The target is the bacterial CRISPR type III-B/RAMP module-associated protein Cmr5.

Target sequence: MHNLDRLAAQYAQAIVQSGDQQIETTVTKALGVLQEHGVYACFLYLLAKEKDNGKKVVVPAMLDLLDKLDFGWSKPHNDQPATILQHISDTVTADLERLLLAKEILEQMLIYARYGAKAQSKE

Starting minibinder sequence: DDAEFELLFDAFKFFFDAFEDNGGDMAAALAALPPEYKDAMRRQADVIRKNFSRIFTEAFDREVMQ

A model of the two together, with the target as the first chain:
Amino acid sequence: MHNLDRLAAQYAQAIVQSGDQQIETTVTKALGVLQEHGVYACFLYLLAKEKDNGKKVVVPAMLDLLDKLDFGWSKPHNDQPATILQHISDTVTADLERLLLAKEILEQMLIYARYGAKAQSKE
Amino acid sequence: DDAEFELLFDAFKFFFDAFEDNGGDMAAALAALPPEYKDAMRRQADVIRKNFSRIFTEAFDREVMQ
């Protein structure tokens, strides 16, 4: 749990490096869904509405960051949307205090990714 | 059933598009759902109430479960 802000920044950098030219839009929309509707909805949005940027870039980074919280959540056993969403329902959203921490750290990661994507596009 | 999950997934795709198209009006977006998509969400009401924000679930209860 030490250096969660640093981990959020590191995964945000990975998102920017791995995403395509639409990554700023993807991250901006995901952040809005996270803030308005919560963690589960954010995963659902990325899996449903965002193609490779969602499923192959942002969702894996979110799962990696949540695993680093050391709550024993592990990762989903495969990358199918139904499996991922069931995992989130069984782990992250099952405990309000842990859910609130998860929301804060994912939000920080997405904020950093938005800034990183904006800086990269201005070059 | 994979088919039921896909129907629910499509219902949420519609909702996210409608939410954006209605300028963030959640009740309008939920009210705009076709009956088939509302039915899919009703069948999964426990998952929705467990996992979504209170703001969403309150609007969902009014516009879909009513």

All structures and effects described here come from computation, and none has been measured by experiment.

The first variant pairs the binder edits D17W and F52T, and is flagged for a large predicted loss of affinity against the starting design. Originally, D17 in helix 1 forms a salt bridge with target K49, while the binder's loop residue F52 rests against target Y40 and A41. The variant has no reliable modelled pose. Losing either the charge or the buried ring could be responsible.

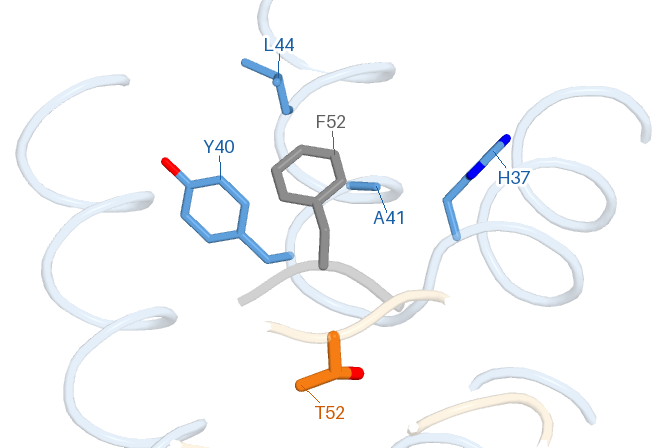
F52T beside target H37, Y40, A41 and L44, with the old side chain in gray, the new one in orange and target residues in blue. Dashes in these pictures mark polar contacts in a single prediction; a bond that most other predictions lack is treated as absent in the text.

The binder is next modified through F5H, and its predicted affinity falls. F5, early in helix 1, lies against target P81, A82 and L85. The histidine variant cannot be placed with confidence, but a more polar ring is plausibly a poorer partner for these nonpolar side chains.

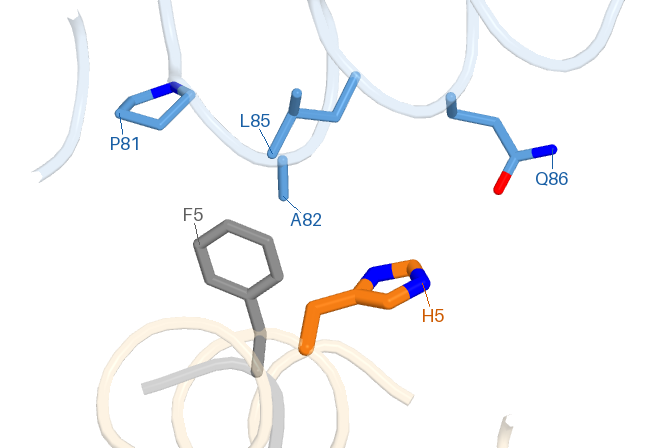
F5H with target P81, A82, L85 and Q86.

In the presence of N51Y, modelled binding appears greatly diminished. Binder N51, in helix 3, sits against target Y40, S89 and T93 and hydrogen bonds to the latter two. No dependable pose emerges for the variant. A small amide can both donate and accept hydrogen bonds in a tight space, which the much longer tyrosine probably cannot reproduce.

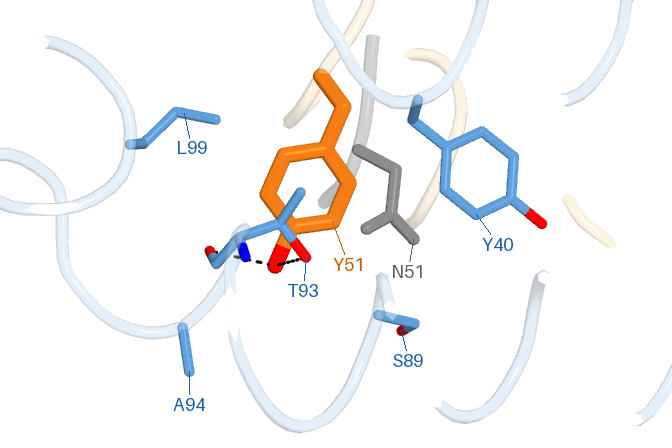
N51Y among target Y40, S89, T93, A94 and L99.

Engagement of the target by the E20N variant is predicted to wane. Binder E20, in helix 1, makes a salt bridge with target K29. Asparagine is shorter and uncharged, so losing that pairing is the likely cause, although the variant's placement is uncertain.

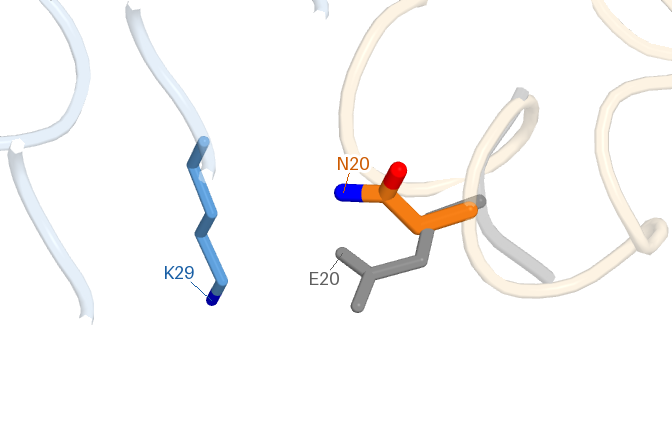
E20N and target K29.

With F15Q, affinity is expected to decrease sharply. Binder F15, also in helix 1, leans on target H37, and the variant yields no trustworthy pose. A flexible, polar glutamine may cover the histidine poorly, or may give less support to the binder's own fold.

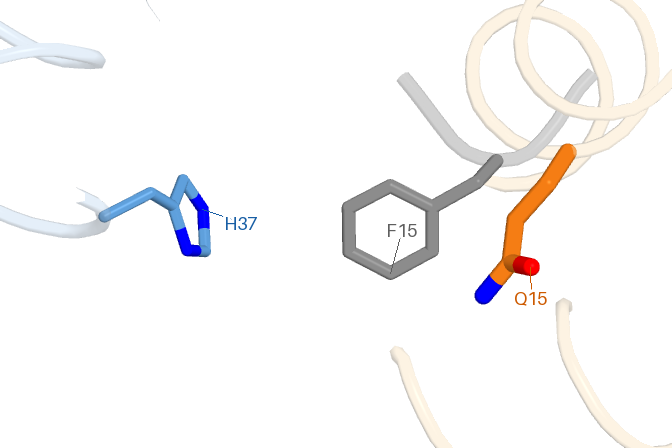
F15Q near target H37, with the variant laid onto the earlier design's pose.

The pair N51L and S53H is flagged for a possible large loss of affinity. Leucine cannot make the side-chain hydrogen bonds of binder N51. In the following loop, S53 touches target H37, shares a backbone-to-backbone hydrogen bond with it, and also bonds to the backbone of target E36. Histidine may crowd so close an approach, but the new pose is unresolved and the two effects cannot be separated.

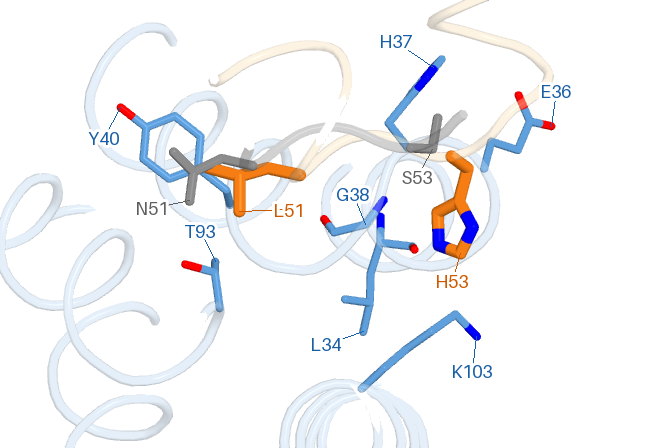
N51L and S53H with target L34, E36, H37, G38, Y40, T93 and K103.

When the binder is modified through F9L and F19L, its predicted affinity holds about steady. F9 spans target L44, L47, A48 and P81, whereas L9 reaches only A48. F19 lies against target E36 and H37, whereas L19 has no lasting contact. Elsewhere, binder F15 leaves target H37, binder S53 loses its bond to the target E36 backbone, and binder D17 gains packing against target K49. The contacts do not explain why these losses cost so little. The starting design remains the best design so far.

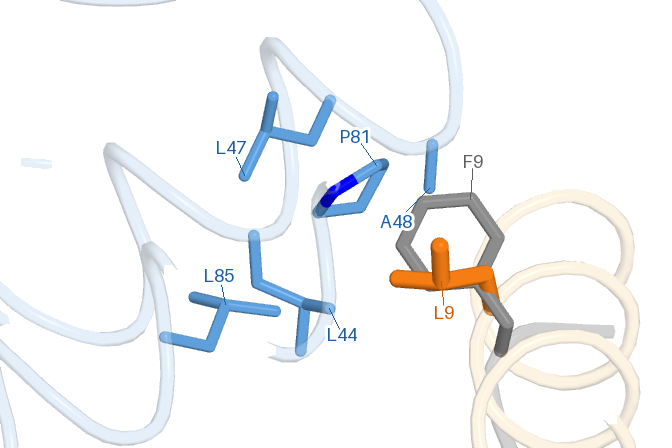
F9L facing target L44, L47, A48, P81 and L85.

With F12I present, computed binding appears diminished. Binder F12, in the middle of helix 1, presses on target L44. The variant's contacts cannot be read reliably. Isoleucine is still hydrophobic but is smaller and branches near the backbone, which suggests that reach and shape matter here.

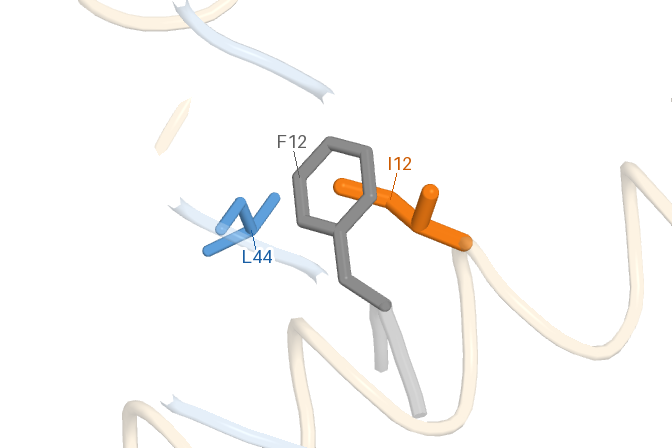
F12I next to target L44.

Predicted engagement by the K13E variant persists essentially unchanged. Binder K13, in helix 1, lies along target A48 and K49, while E13 only grazes them. A glutamate near a lysine might look attractive, but no salt bridge appears. Position 13 seems to contribute little, and the edit is not kept.

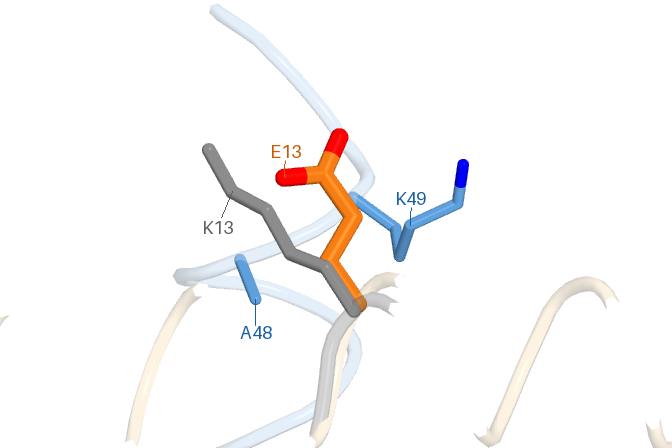
K13E beside target A48 and K49.

Given F12Y and F19N together, affinity is expected to drop steeply, and no convincing pose is found. The first edit adds a hydroxyl to the ring that meets target L44, and the second removes the ring that meets target E36 and H37. Burying a hydroxyl beside leucine could be costly, and asparagine is a poor helix former, so either edit may contribute.

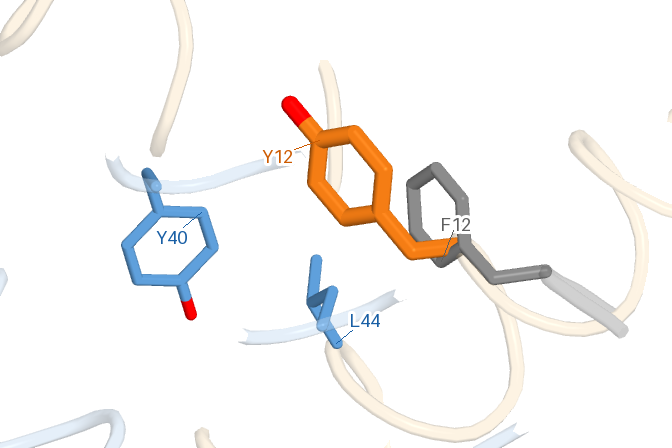
F12Y with target Y40 and L44.

L8Y is flagged for a large predicted gain in affinity. Binder L8, in helix 1, has no consistent contact with the target, but Y8 hydrogen bonds to target Y40. The longer side chain apparently bridges a gap and brings its hydroxyl to a suitable partner. The gain comes even though binder F15 loses its contact with target H37. This variant becomes the best design so far, and L8Y is carried forward.

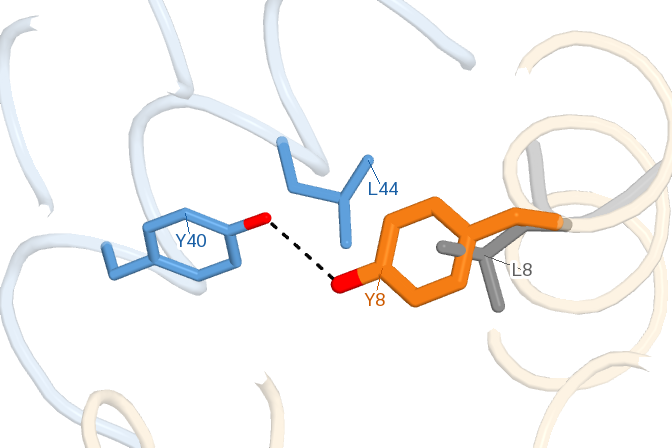
L8Y with target Y40 and L44.

The L8Y design is modified through F9L and K13E, and its predicted affinity falls. Binder L9 again keeps only target A48, giving up L44, L47 and P81, while binder E13 settles against target K49, which K13 only brushes in this design. Binder F19 gains contact with target E36, but N51 loses its packing on target T93 and S53 its bond to the target E36 backbone. Each edit has appeared in a neutral variant, so tolerance seems to depend on the surrounding sequence.

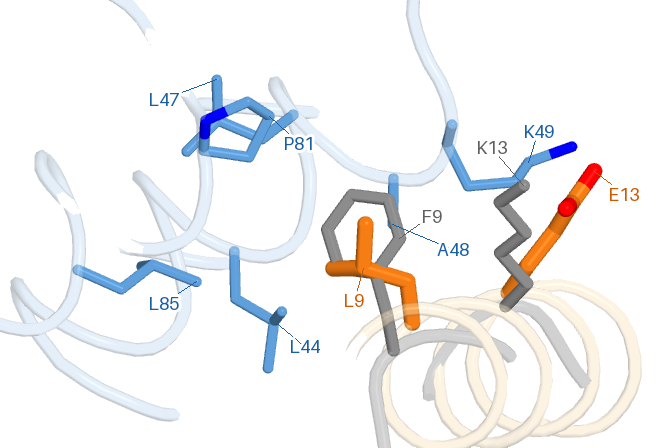
F9L and K13E with target L44, L47, A48, K49, P81 and L85.

In the presence of F5M and F12V, modelled binding appears much weaker than in the best design so far. Helix 1 gives up the ring that covers target P81, A82 and L85 and the ring that meets target L44, and the resulting pose is uncertain. Thinner hydrophobic packing would fit the earlier single edits at both positions, though each edit's share is unknown.

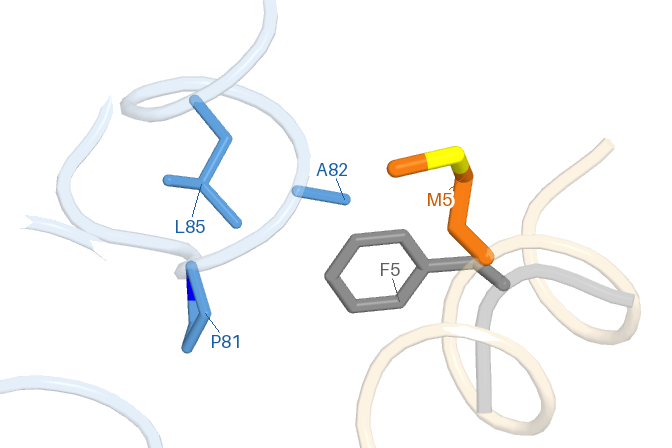
F5M beside target P81, A82 and L85.

Engagement by the variant carrying K50Q and N51F is predicted to wane markedly. In the best design so far, binder K50 hydrogen bonds to both the backbone and the side chain of target S89, while Q50 makes no stable contact. Binder F51 still touches target Y40, S89 and T93, but lacks the hydrogen bonds of N51. Binder V47 also gains contact with target Y40. Packing alone apparently cannot replace the polar contacts of helix 3.

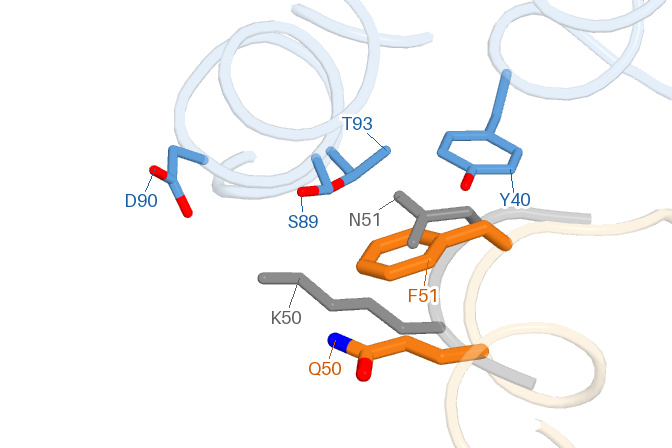
N51F and K50Q with target Y40, S89, D90 and T93.

With F16N, affinity is expected to decrease greatly. Binder F16 reaches from helix 1 to target V33, L44, Y45 and K49, whose side chains offer a broad nonpolar surface. The variant cannot be positioned reliably, but a small polar amide would probably leave much of that surface uncovered.

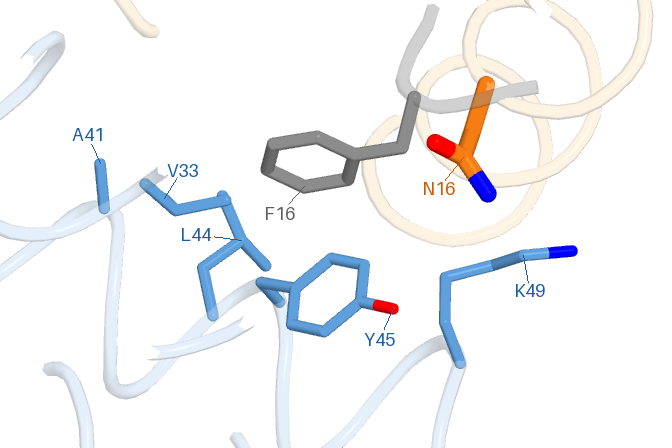
F16N among target V33, A41, L44, Y45 and K49, with the variant laid onto the earlier design's pose.

I55P is flagged as making little predicted difference to affinity. Binder I55 only skims target E36, and P55 has no persistent contact. Proline often disrupts helices, but this position is near the start of helix 4, where it is usually easier to accommodate. The edit is not carried forward.

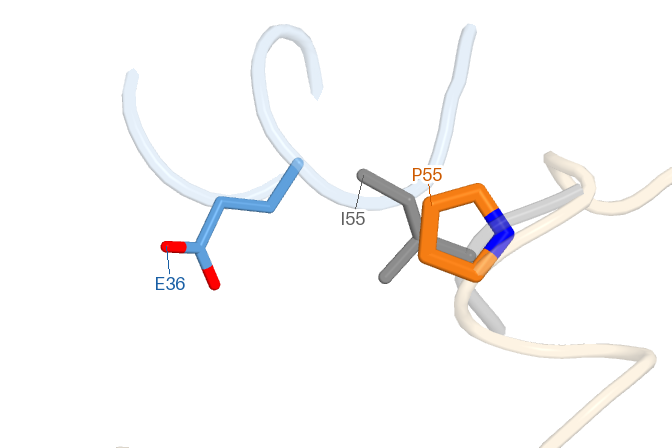
I55P near target E36.

The binder is modified through F5V and F9K, and its predicted affinity falls a long way. Together the two rings cover target L44, L47, A48, P81, A82 and L85. Valine has less reach, and lysine brings a charge to a nonpolar patch. Both are plausible penalties, but there is no firm pose in which to examine them.

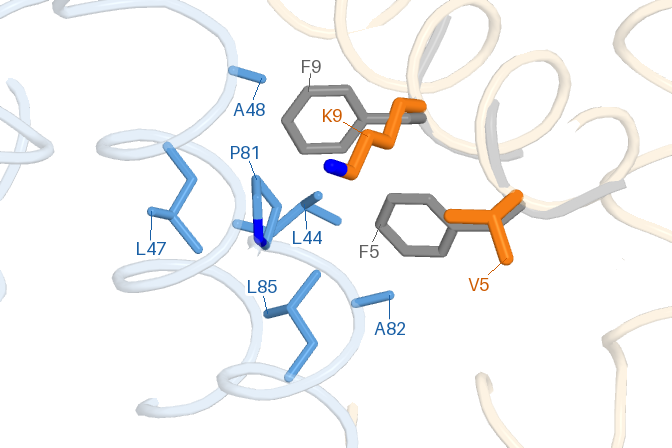
F9K and F5V with target L44, L47, A48, P81, A82 and L85, with the variant laid onto the earlier design's pose.

In the presence of F19R and K50R, computed binding appears enhanced. Where binder F19 rests on target H37, R19 hydrogen bonds to it and forms a salt bridge with target E36. Binder R50 keeps the bond to the backbone of target S89 but not the one to its side chain, and binder N51 loses its packing on target T93. The new polar contacts of R19 are a tempting explanation, although neither edit is tested alone. Both are kept.

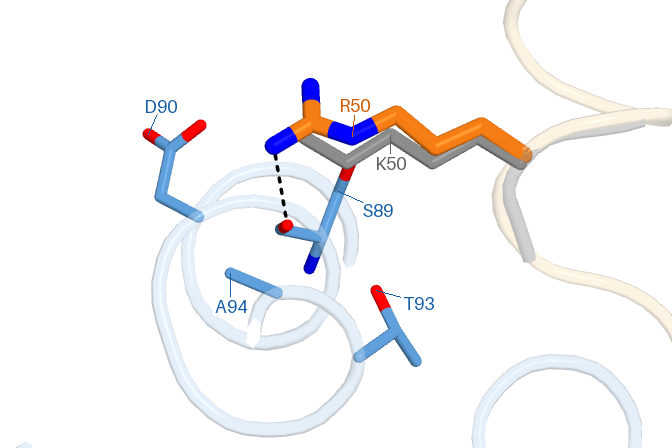
K50R beside target S89, D90, T93 and A94.

The best design overall carries L8Y, F19R and K50R, and is predicted to bind far better than the starting design.

Final sequence: DDAEFELYFDAFKFFFDAREDNGGDMAAALAALPPEYKDAMRRQADVIRRNFSRIFTEAFDREVMQ

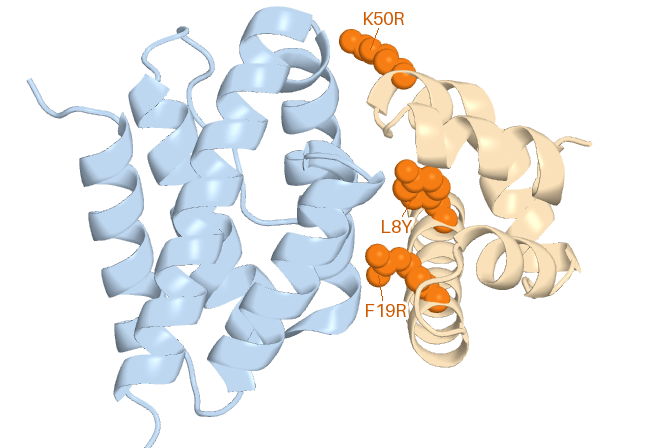
The whole final complex, with the target in pale blue, the binder in pale orange and the side chains changed by L8Y, F19R and K50R as orange spheres.

For this target, the predictions favor a row of large nonpolar rings along binder helix 1: F5 against target P81, A82 and L85, F12 against target L44, and F16 among target V33, L44, Y45 and K49. Smaller or more polar replacements fare worse at each. Binder F9 is also the safer choice, since leucine is tolerated there in only one of two combinations. Binder F15 is worth keeping even though its target contact does not persist, as is F52 against target Y40, A41 and L44, although the evidence for F52 comes from a paired edit.

Around this hydrophobic core, the predictions favor polar groups that reach specific partners. The clearest gain comes from tyrosine at binder position 8, bonded to target Y40. Binder E20 and D17 supply negative charges for target K29 and K49, respectively. Arginines at binder positions 19 and 50 are favored as a pair, the first meeting target E36 and H37 and the second the backbone of target S89. Binder N51 and S53 are best left small and able to hydrogen bond, N51 to target S89 and T93, and S53 to the target backbone at E36 and H37. Binder positions 13 and 55 allow more freedom. The edits to avoid are those that shrink the core rings or make them polar, remove the charge facing target K29, or put a bulky hydrophobic side chain at binder position 51.